# Mutations in a nanobody designed against a Bacillaceae ABM domain-containing protein

Target, an ABM domain-containing protein or one domain of it: MFVNQVIFEGAVDAQDKIINKVKHTMEELTDVAGLHSAECWNKDTKKSDTVAYAIVTKWDQKADFVAWISRESHVAEHRAMRKEKKDKDQAPVMTKTLLQYEEASFA

Starting nanobody (VHH): EVQLVESGGGLVQPGGSLTLSCAASGFIDDSTILAWYRQAPGKKRELVAFIFSNGNTYYMDSVKGRFTISRDNAKNSVYLQMNSLRAEDTAVYYCAAINDRTYPFSWGQGTLVTVSS

The two are predicted to dock like this:
Amino acid sequence: MFVNQVIFEGAVDAQDKIINKVKHTMEELTDVAGLHSAECWNKDTKKSDTVAYAIVTKWDQKADFVAWISRESHVAEHRAMRKEKKDKDQAPVMTKTLLQYEEASFA
Amino acid sequence: EVQLVESGGGLVQPGGSLTLSCAASGFIDDSTILAWYRQAPGKKRELVAFIFSNGNTYYMDSVKGRFTISRDNAKNSVYLQMNSLRAEDTAVYYCAAINDRTYPFSWGQGTLVTVSS
Repeated sequence: MFVNQVIFEGAVDAQDKIINKVKHTMEELTDVAGLHSAECWNKDTKKSDTVAYAIVTKWDQKADFVAWISRESHVAEHRAMRKEKKDKDQAPVMTKTLLQYEEASFA
Repeated sequence: EVQLVESGGGLVQPGGSLTLSCAASGFIDDSTILAWYRQAPGKKRELVAFIFSNGNTYYMDSVKGRFTISRDNAKNSVYLQMNSLRAEDTAVYYCAAINDRTYPFSWGQGTLVTVSS
């Protein structure tokens, strides 16, 4: 089992963009080969001026996750090229944190 | 960053074989995944195969049994052995490096493979 957690975080005035990114990501996680489960969580940031959402995905094997993210990266590459023309002078609207886990085993 | 240079593309007849090579330079560690993609005219770039540093592999269904990906960690090189080539395998083939913490890929410039009589 392999687990990927992605956290999208930003200022509350970017909330619509963050929620839209989270919704689209959850939609792309439909009928994916090797995907065991996908969960979306509202992260407590402890700050009233920030929002954060976590998407936690569990996979049969790391290779299944890499195959999925590699297709996503093609789409993101094309979107980044269009966004780069628009946002080349601006700080990112949201940040991503990636955390990855292997199944733990204790004797 | 990782720099990638592909070679080995060319013209080949249907049923023929071809080996693509990719030399990677820059920072490569045990978390780096090396991959081959292809882009046929008028189509989106698609994943063909990838290989982990430990030798584990993944193939798209249409190339399973015909293509073999391999890597030489001492040379920082990845190879794609293509057998039983078909006209639909005609594409520009790209080498890519994937790091779990970096989004997006590093890409090579591509090498053209043409399968025709």

The site was a largely helical surface of the target. Binder Ile33 in CDR1, framework Leu47, and Phe50, Phe52 and Tyr58 in CDR2 together covered target Lys62, Ala63, Val66 and Ala67. In CDR3, Asp100 formed a salt bridge with target Lys62, while Tyr103 lay against target Ile69 and Leu98.

Numbering is sequential along each chain and follows no antibody scheme. All structures and binding outcomes were computed, and none was measured. Each trial modified the incumbent, the best design so far, and was compared with it.

## Trial 1: p.Phe50Met + p.Tyr103Trp

With p.Phe50Met + p.Tyr103Trp, predicted binding was weaker. Binder Phe50 had covered target Ala63, Val66 and Ala67, and Tyr103 had met target Ile69 and Leu98. The variant could not be placed reliably, leaving its contacts unknown. Either losing the flat ring at 50 or enlarging the ring at 103 may have spoiled the fit.

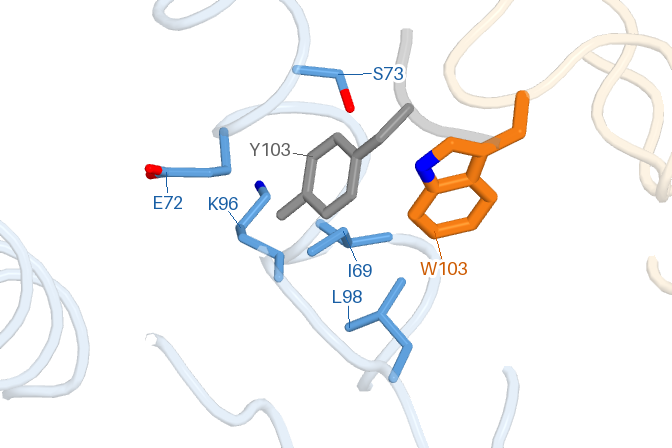
Binder p.Tyr103Trp overlaid on the earlier pose, with the old side chain gray, the new one orange, and target Ile69, Glu72, Ser73, Lys96 and Leu98 blue. In every panel, a dashed line is a polar contact in that particular model; the discussion ignores those that don't recur across predictions.

## Trial 2: p.Ile98Thr

The calculation disfavored p.Ile98Thr. Binder Ile98 in CDR3 had only grazed target Ser70, and the smaller, polar threonine gave no dependable model of the complex. So marginal a contact did not explain the loss.

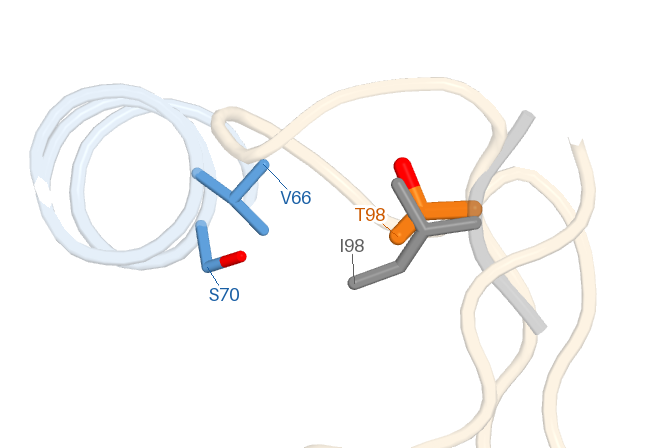
Binder p.Ile98Thr overlaid on the earlier pose, with target Val66 and Ser70.

## Trial 3: p.Phe52Tyr + p.Asp100Gln + p.Phe105Leu

Predicted affinity decreased with p.Phe52Tyr + p.Asp100Gln + p.Phe105Leu. The first mutation added a hydroxyl to a ring resting on target Lys62, Ala63 and Val66. The second removed the charge paired with Lys62, and the third shrank a CDR3 residue that had brushed target Ser70 and His74. The resulting pose was uncertain, and no single mutation could be blamed.

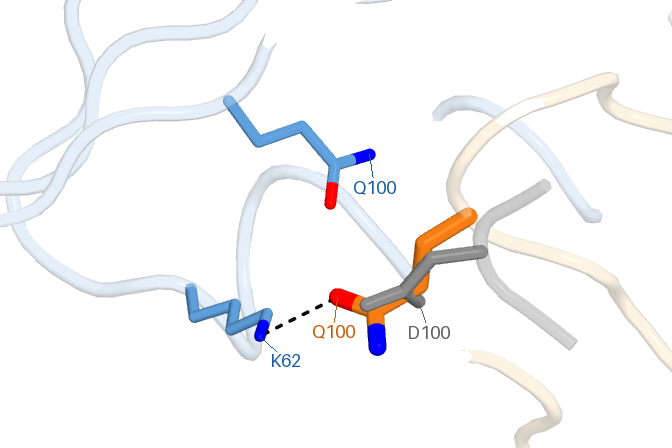
Binder p.Asp100Gln with target Lys62 and Gln100.

## Trial 4: p.Ile33Trp

By the model, p.Ile33Trp made the nanobody less likely to bind. Binder Ile33 had made a compact aliphatic contact with target Val66. The much larger indole may not have fitted there, although no trustworthy pose was available to confirm this.

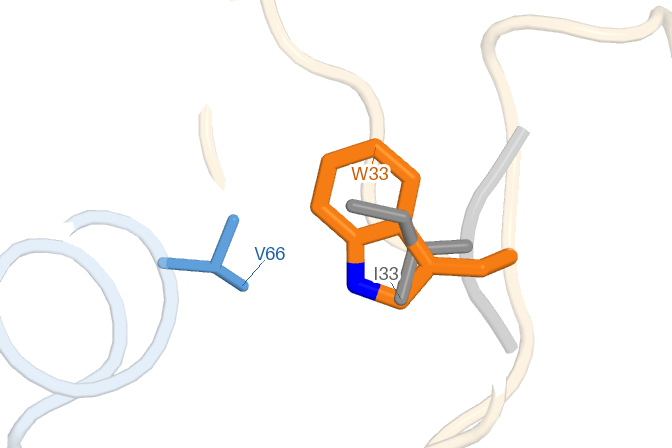
Binder p.Ile33Trp with target Val66.

## Trial 5: p.Arg101Gly

Predicted binding was reduced by p.Arg101Gly. Binder Arg101 had scarcely reached target Leu98, and the variant had no clear placement, so contacts offered little explanation. Glycine may have made CDR3 too flexible.

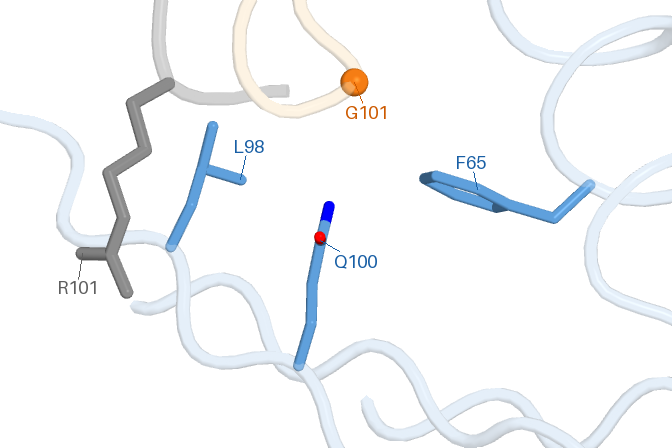
Binder p.Arg101Gly overlaid on the earlier pose, with target Phe65, Leu98 and Gln100.

## Trial 6: p.Asp100Gly

The mutation p.Asp100Gly weakened predicted binding. It removed the carboxylate that had paired with target Lys62, and the complex could no longer be modelled with confidence. Glycine probably gave up a useful interaction while offering nothing in its place.

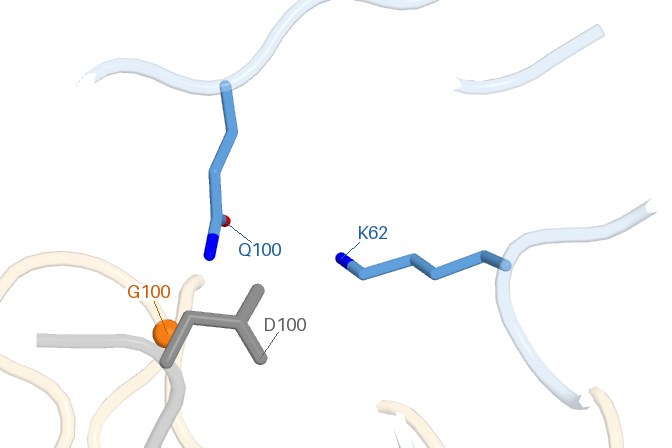
Binder p.Asp100Gly with target Lys62 and Gln100.

## Trial 7: p.Asp100Glu + p.Phe105Asp

The pair p.Asp100Glu + p.Phe105Asp was disfavored by the calculation, leaving the starting design as the incumbent. Glutamate kept the charge that had paired with target Lys62 but lengthened its reach, while aspartate replaced a ring lightly touching target Ser70 and His74. With the binding geometry unresolved, either change could have been responsible.

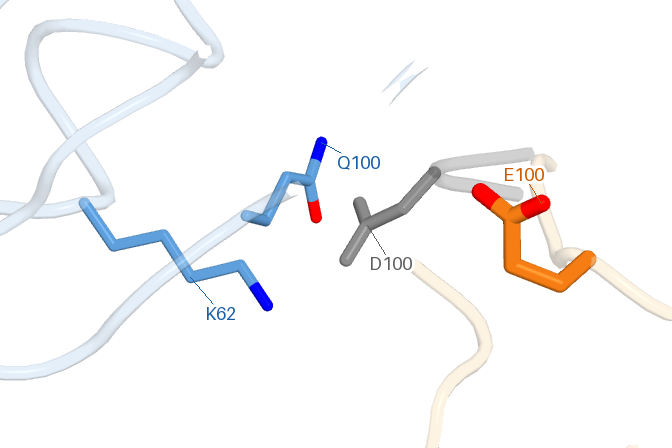
Binder p.Asp100Glu overlaid on the earlier pose, with target Lys62 and Gln100.

## Trial 8: p.Tyr58Arg + p.Asp100Tyr

With p.Tyr58Arg + p.Asp100Tyr, predicted binding was stronger, and both mutations were carried forward. Binder Tyr58 had rested on target Ala67. Arginine instead lay along target Ala63, hydrogen-bonded to Gln61 and formed a salt bridge with Asp64, using both its long stem and its charged tip.

At position 100, tyrosine exchanged the salt bridge to target Lys62 for a hydrogen bond, packed against Lys62 and Val66, and made a backbone hydrogen bond with target Gln100. Elsewhere, binder Tyr37 gained contact with target Val75, although binder Arg101 came near the similarly charged Lys62. The broader interactions plausibly outweighed that repulsion, but this trial did not separate the two mutations.

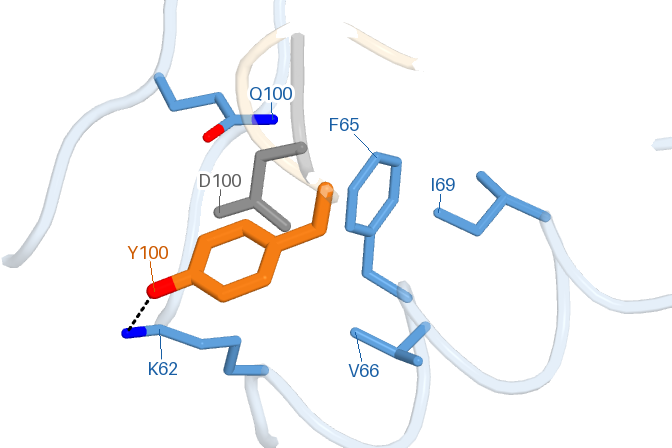
Binder p.Asp100Tyr with target Lys62, Phe65, Val66, Ile69 and Gln100.

## Trial 9: p.Asp29Ser + p.Ile33Val + p.Tyr103Asp

Predicted affinity increased with p.Asp29Ser + p.Ile33Val + p.Tyr103Asp, and this variant became the incumbent. In CDR1, position 29 made no lasting target contact before or after, and Val33 preserved the packing against target Val66.

In the previous incumbent, Tyr103 had lain against target Ile69, His74, Lys96 and Leu98, with a hydrogen bond to His74. Aspartate kept a bond to His74 and the Lys96 packing, adding a salt bridge with Lys96 and a backbone hydrogen bond with target His78. Charge pairing was a likely source of the gain, though the CDR1 mutations may have contributed.

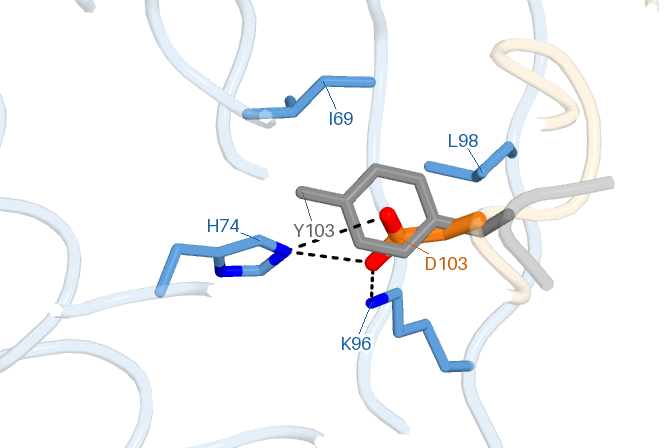
Binder p.Tyr103Asp with target Ile69, His74, Lys96 and Leu98.

## Trial 10: p.Pro104Ile

The calculation favored p.Pro104Ile, which was kept. Binder Pro104 had skimmed target His78, whereas isoleucine had no persistent target contact. The gains lay elsewhere: binder Asp103 packed against target His74 and Leu98, and framework Arg45 against target Arg79. Removing proline's backbone constraint may have let CDR3 settle more closely.

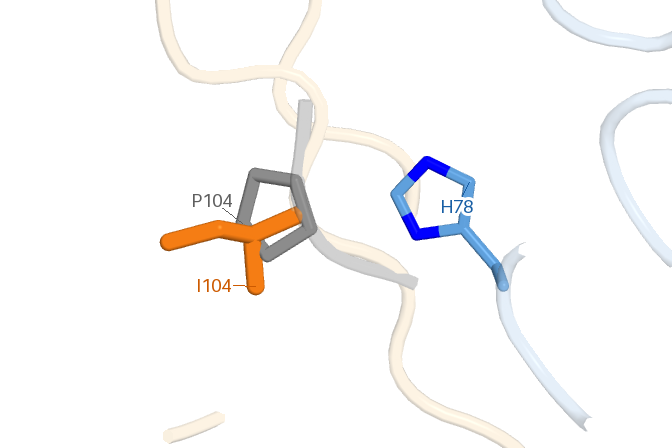
Binder p.Pro104Ile with target His78.

## Trial 11: p.Asn56Gly

Predicted binding was essentially unchanged by p.Asn56Gly, so the incumbent stayed. Neither residue at this CDR2 position engaged the target consistently, which fitted the neutral result. A new contact between binder Arg101 and target Gln100 brought no evident benefit.

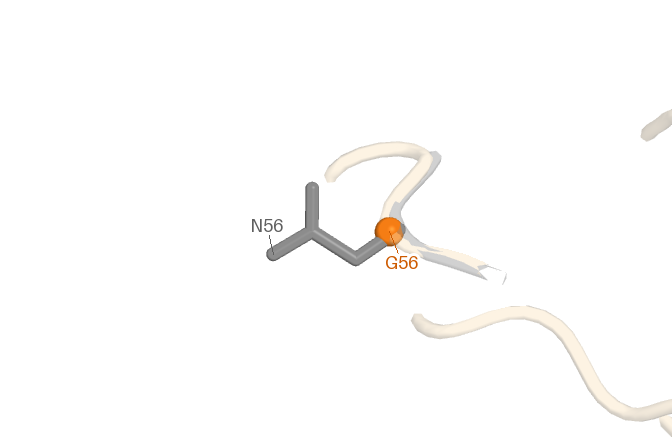
Binder p.Asn56Gly, with no target residue near enough to draw.

## Trial 12: p.Arg101Leu + p.Asp103Thr

Predicted affinity decreased sharply with p.Arg101Leu + p.Asp103Thr. Binder Leu101 packed against target Gln100, which arginine had only brushed. Thr103 made just a hydrogen bond to target Lys96, giving up the salt bridge and the contacts with His74, His78 and Leu98.

Binder Arg45 and Phe105 also lost their packing against target Arg79 and His74, respectively, and Arg58 lost its hydrogen bond to target Gln61. Disruption around position 103 seemed the likelier cause, though it was not isolated.

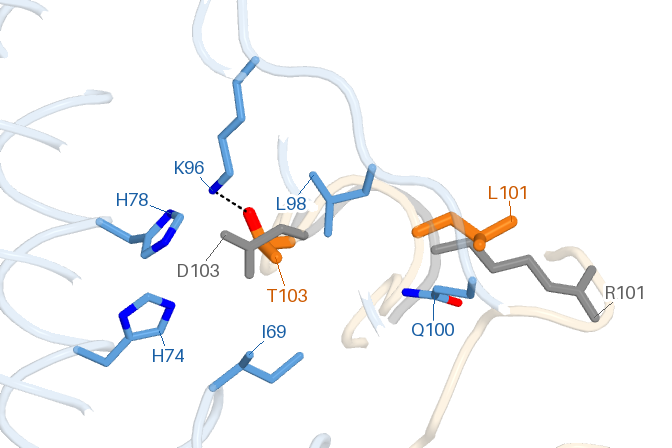
Binder p.Arg101Leu + p.Asp103Thr with target Ile69, His74, His78, Lys96, Leu98 and Gln100.

## Trial 13: p.Arg58Tyr + p.Asp103Tyr

The pair p.Arg58Tyr + p.Asp103Tyr made predicted binding far weaker. Binder Tyr58 returned to target Ala67, abandoning Gln61, Ala63 and Asp64. Tyr103 lay against target Phe65, Ile69 and Leu98 and hydrogen-bonded to Asn4, but no longer engaged His74, His78 or Lys96. Packing from binder Arg45 to target Arg79 and from Phe105 to target His74 also disappeared. Aromatic contacts apparently could not replace the charge pairing at these positions.

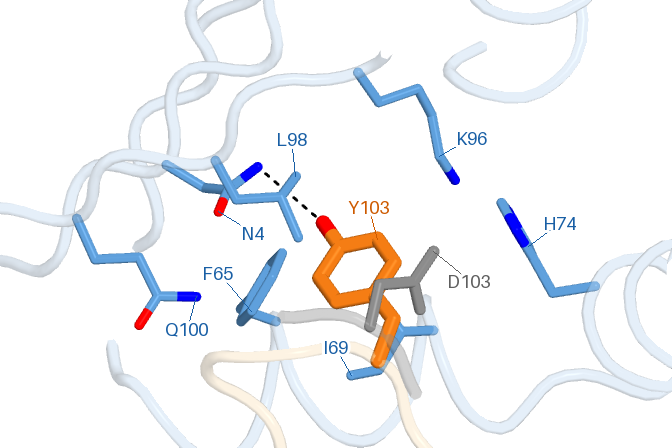
Binder p.Asp103Tyr with target Asn4, Phe65, Ile69, His74, Lys96, Leu98 and Gln100.

## Trial 14: p.Val33Thr + p.Asp103Asn

By the model, p.Val33Thr + p.Asp103Asn left the nanobody much less likely to bind. Binder Thr33 hardly reached target Val66, where valine had packed. Asn103 retained only the contact with target Leu98, losing the hydrogen bonds and salt bridge. Binder Phe105 also came away from target His74 and His78, and Arg45 lost its packing against target Arg79. Both mutations roughly preserved shape, suggesting that polarity at 33, charge at 103, or both mattered.

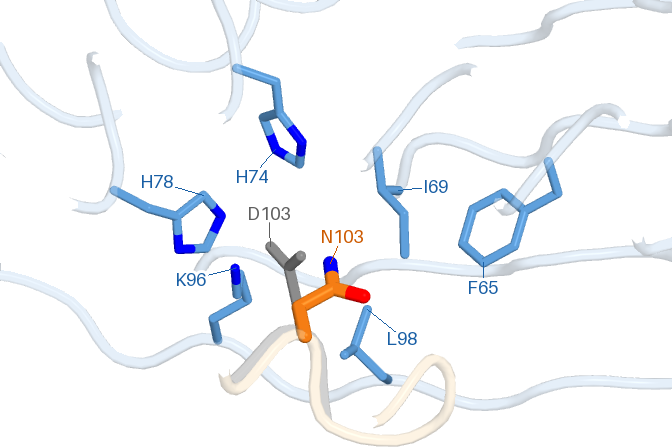
Binder p.Asp103Asn with target Phe65, Ile69, His74, His78, Lys96 and Leu98.

## Trial 15: p.Asp103Tyr

On its own, p.Asp103Tyr reduced predicted binding. Tyrosine hydrogen-bonded to target Asn4 and packed against Phe65, Ile69, His78 and Leu98, but lost the Lys96 salt bridge and the hydrogen bonds to the histidines. Binder Phe105 traded target His74 for Ser70, and Arg45 no longer packed against target Arg79.

This trial isolated the advantage of aspartate over tyrosine, probably rooted in its polar interactions. The steeper fall in trial 13, which differed only by p.Arg58Tyr, suggested that binder Arg58 also contributed.

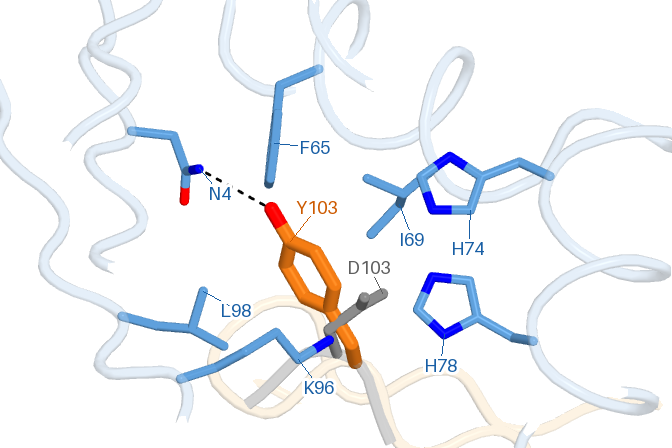
Binder p.Asp103Tyr with target Asn4, Phe65, Ile69, His74, His78, Lys96 and Leu98.

## Trial 16: p.Arg58Ser + p.Asp103Leu + p.Phe105Glu

The calculation disfavored p.Arg58Ser + p.Asp103Leu + p.Phe105Glu. The short Ser58 kept none of arginine's target contacts. Binder Leu103 packed against target Ile69, His78 and Leu98 and retained the backbone hydrogen bond with His78, but lost Lys96 and His74. Glu105 exchanged phenylalanine's packing against target His74, Val75 and His78 for a salt bridge with Arg79.

In the framework, Tyr37 lost its packing against target Val75 and Lys44 parted from target Glu72. New contacts from binder Arg45 to Glu72 and from Arg101 to target Gln100 apparently did not compensate. The individual costs remained unresolved.

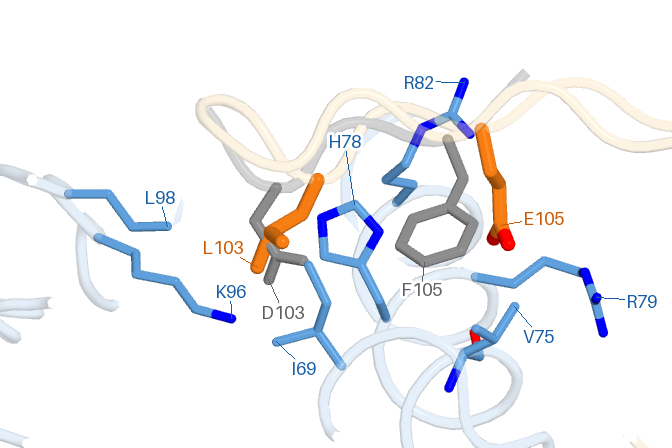
Binder p.Asp103Leu + p.Phe105Glu with target Ile69, Val75, His78, Arg79, Arg82, Lys96 and Leu98.

## Final design

The best design was the incumbent from trial 10, carrying p.Asp29Ser + p.Ile33Val + p.Tyr58Arg + p.Asp100Tyr + p.Tyr103Asp + p.Pro104Ile. Its predicted binding was far stronger than that of the starting design, and its interface was modelled with confidence.

Final nanobody: EVQLVESGGGLVQPGGSLTLSCAASGFISDSTVLAWYRQAPGKKRELVAFIFSNGNTRYMDSVKGRFTISRDNAKNSVYLQMNSLRAEDTAVYYCAAINYRTDIFSWGQGTLVTVSS

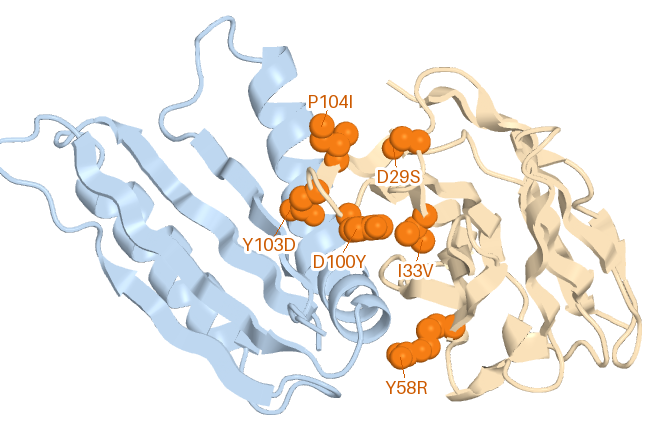
The whole final complex, with the target pale blue, the binder pale orange, and side chains differing from the start as orange spheres.

## What this target wants from a binder

The predictions favored a hydrophobic center flanked by complementary charges. Binder Val33, Phe50 and Phe52 covered the target patch of Ala63, Val66 and Ala67 with a small aliphatic side chain and aromatic rings. Binder Tyr37, Phe105 and Trp107 gathered around target Val75, with Phe105 also meeting His74 and His78.

The best-supported preference was for aspartate at binder position 103, facing target Lys96, His74 and His78. The calculation also favored arginine at 58, opposite target Asp64, together with tyrosine at 100, which combined packing and hydrogen bonding at target Lys62. Framework Lys44 paired with target Glu72, and isoleucine was preferred to proline at 104, apparently through an indirect effect.

The predictions argued against tryptophan at 33, threonine at 98, glycine at 100 or 101, and tyrosine in place of Asp103. Other uncharged residues at 103 were also disfavored, although they were tried only alongside further mutations.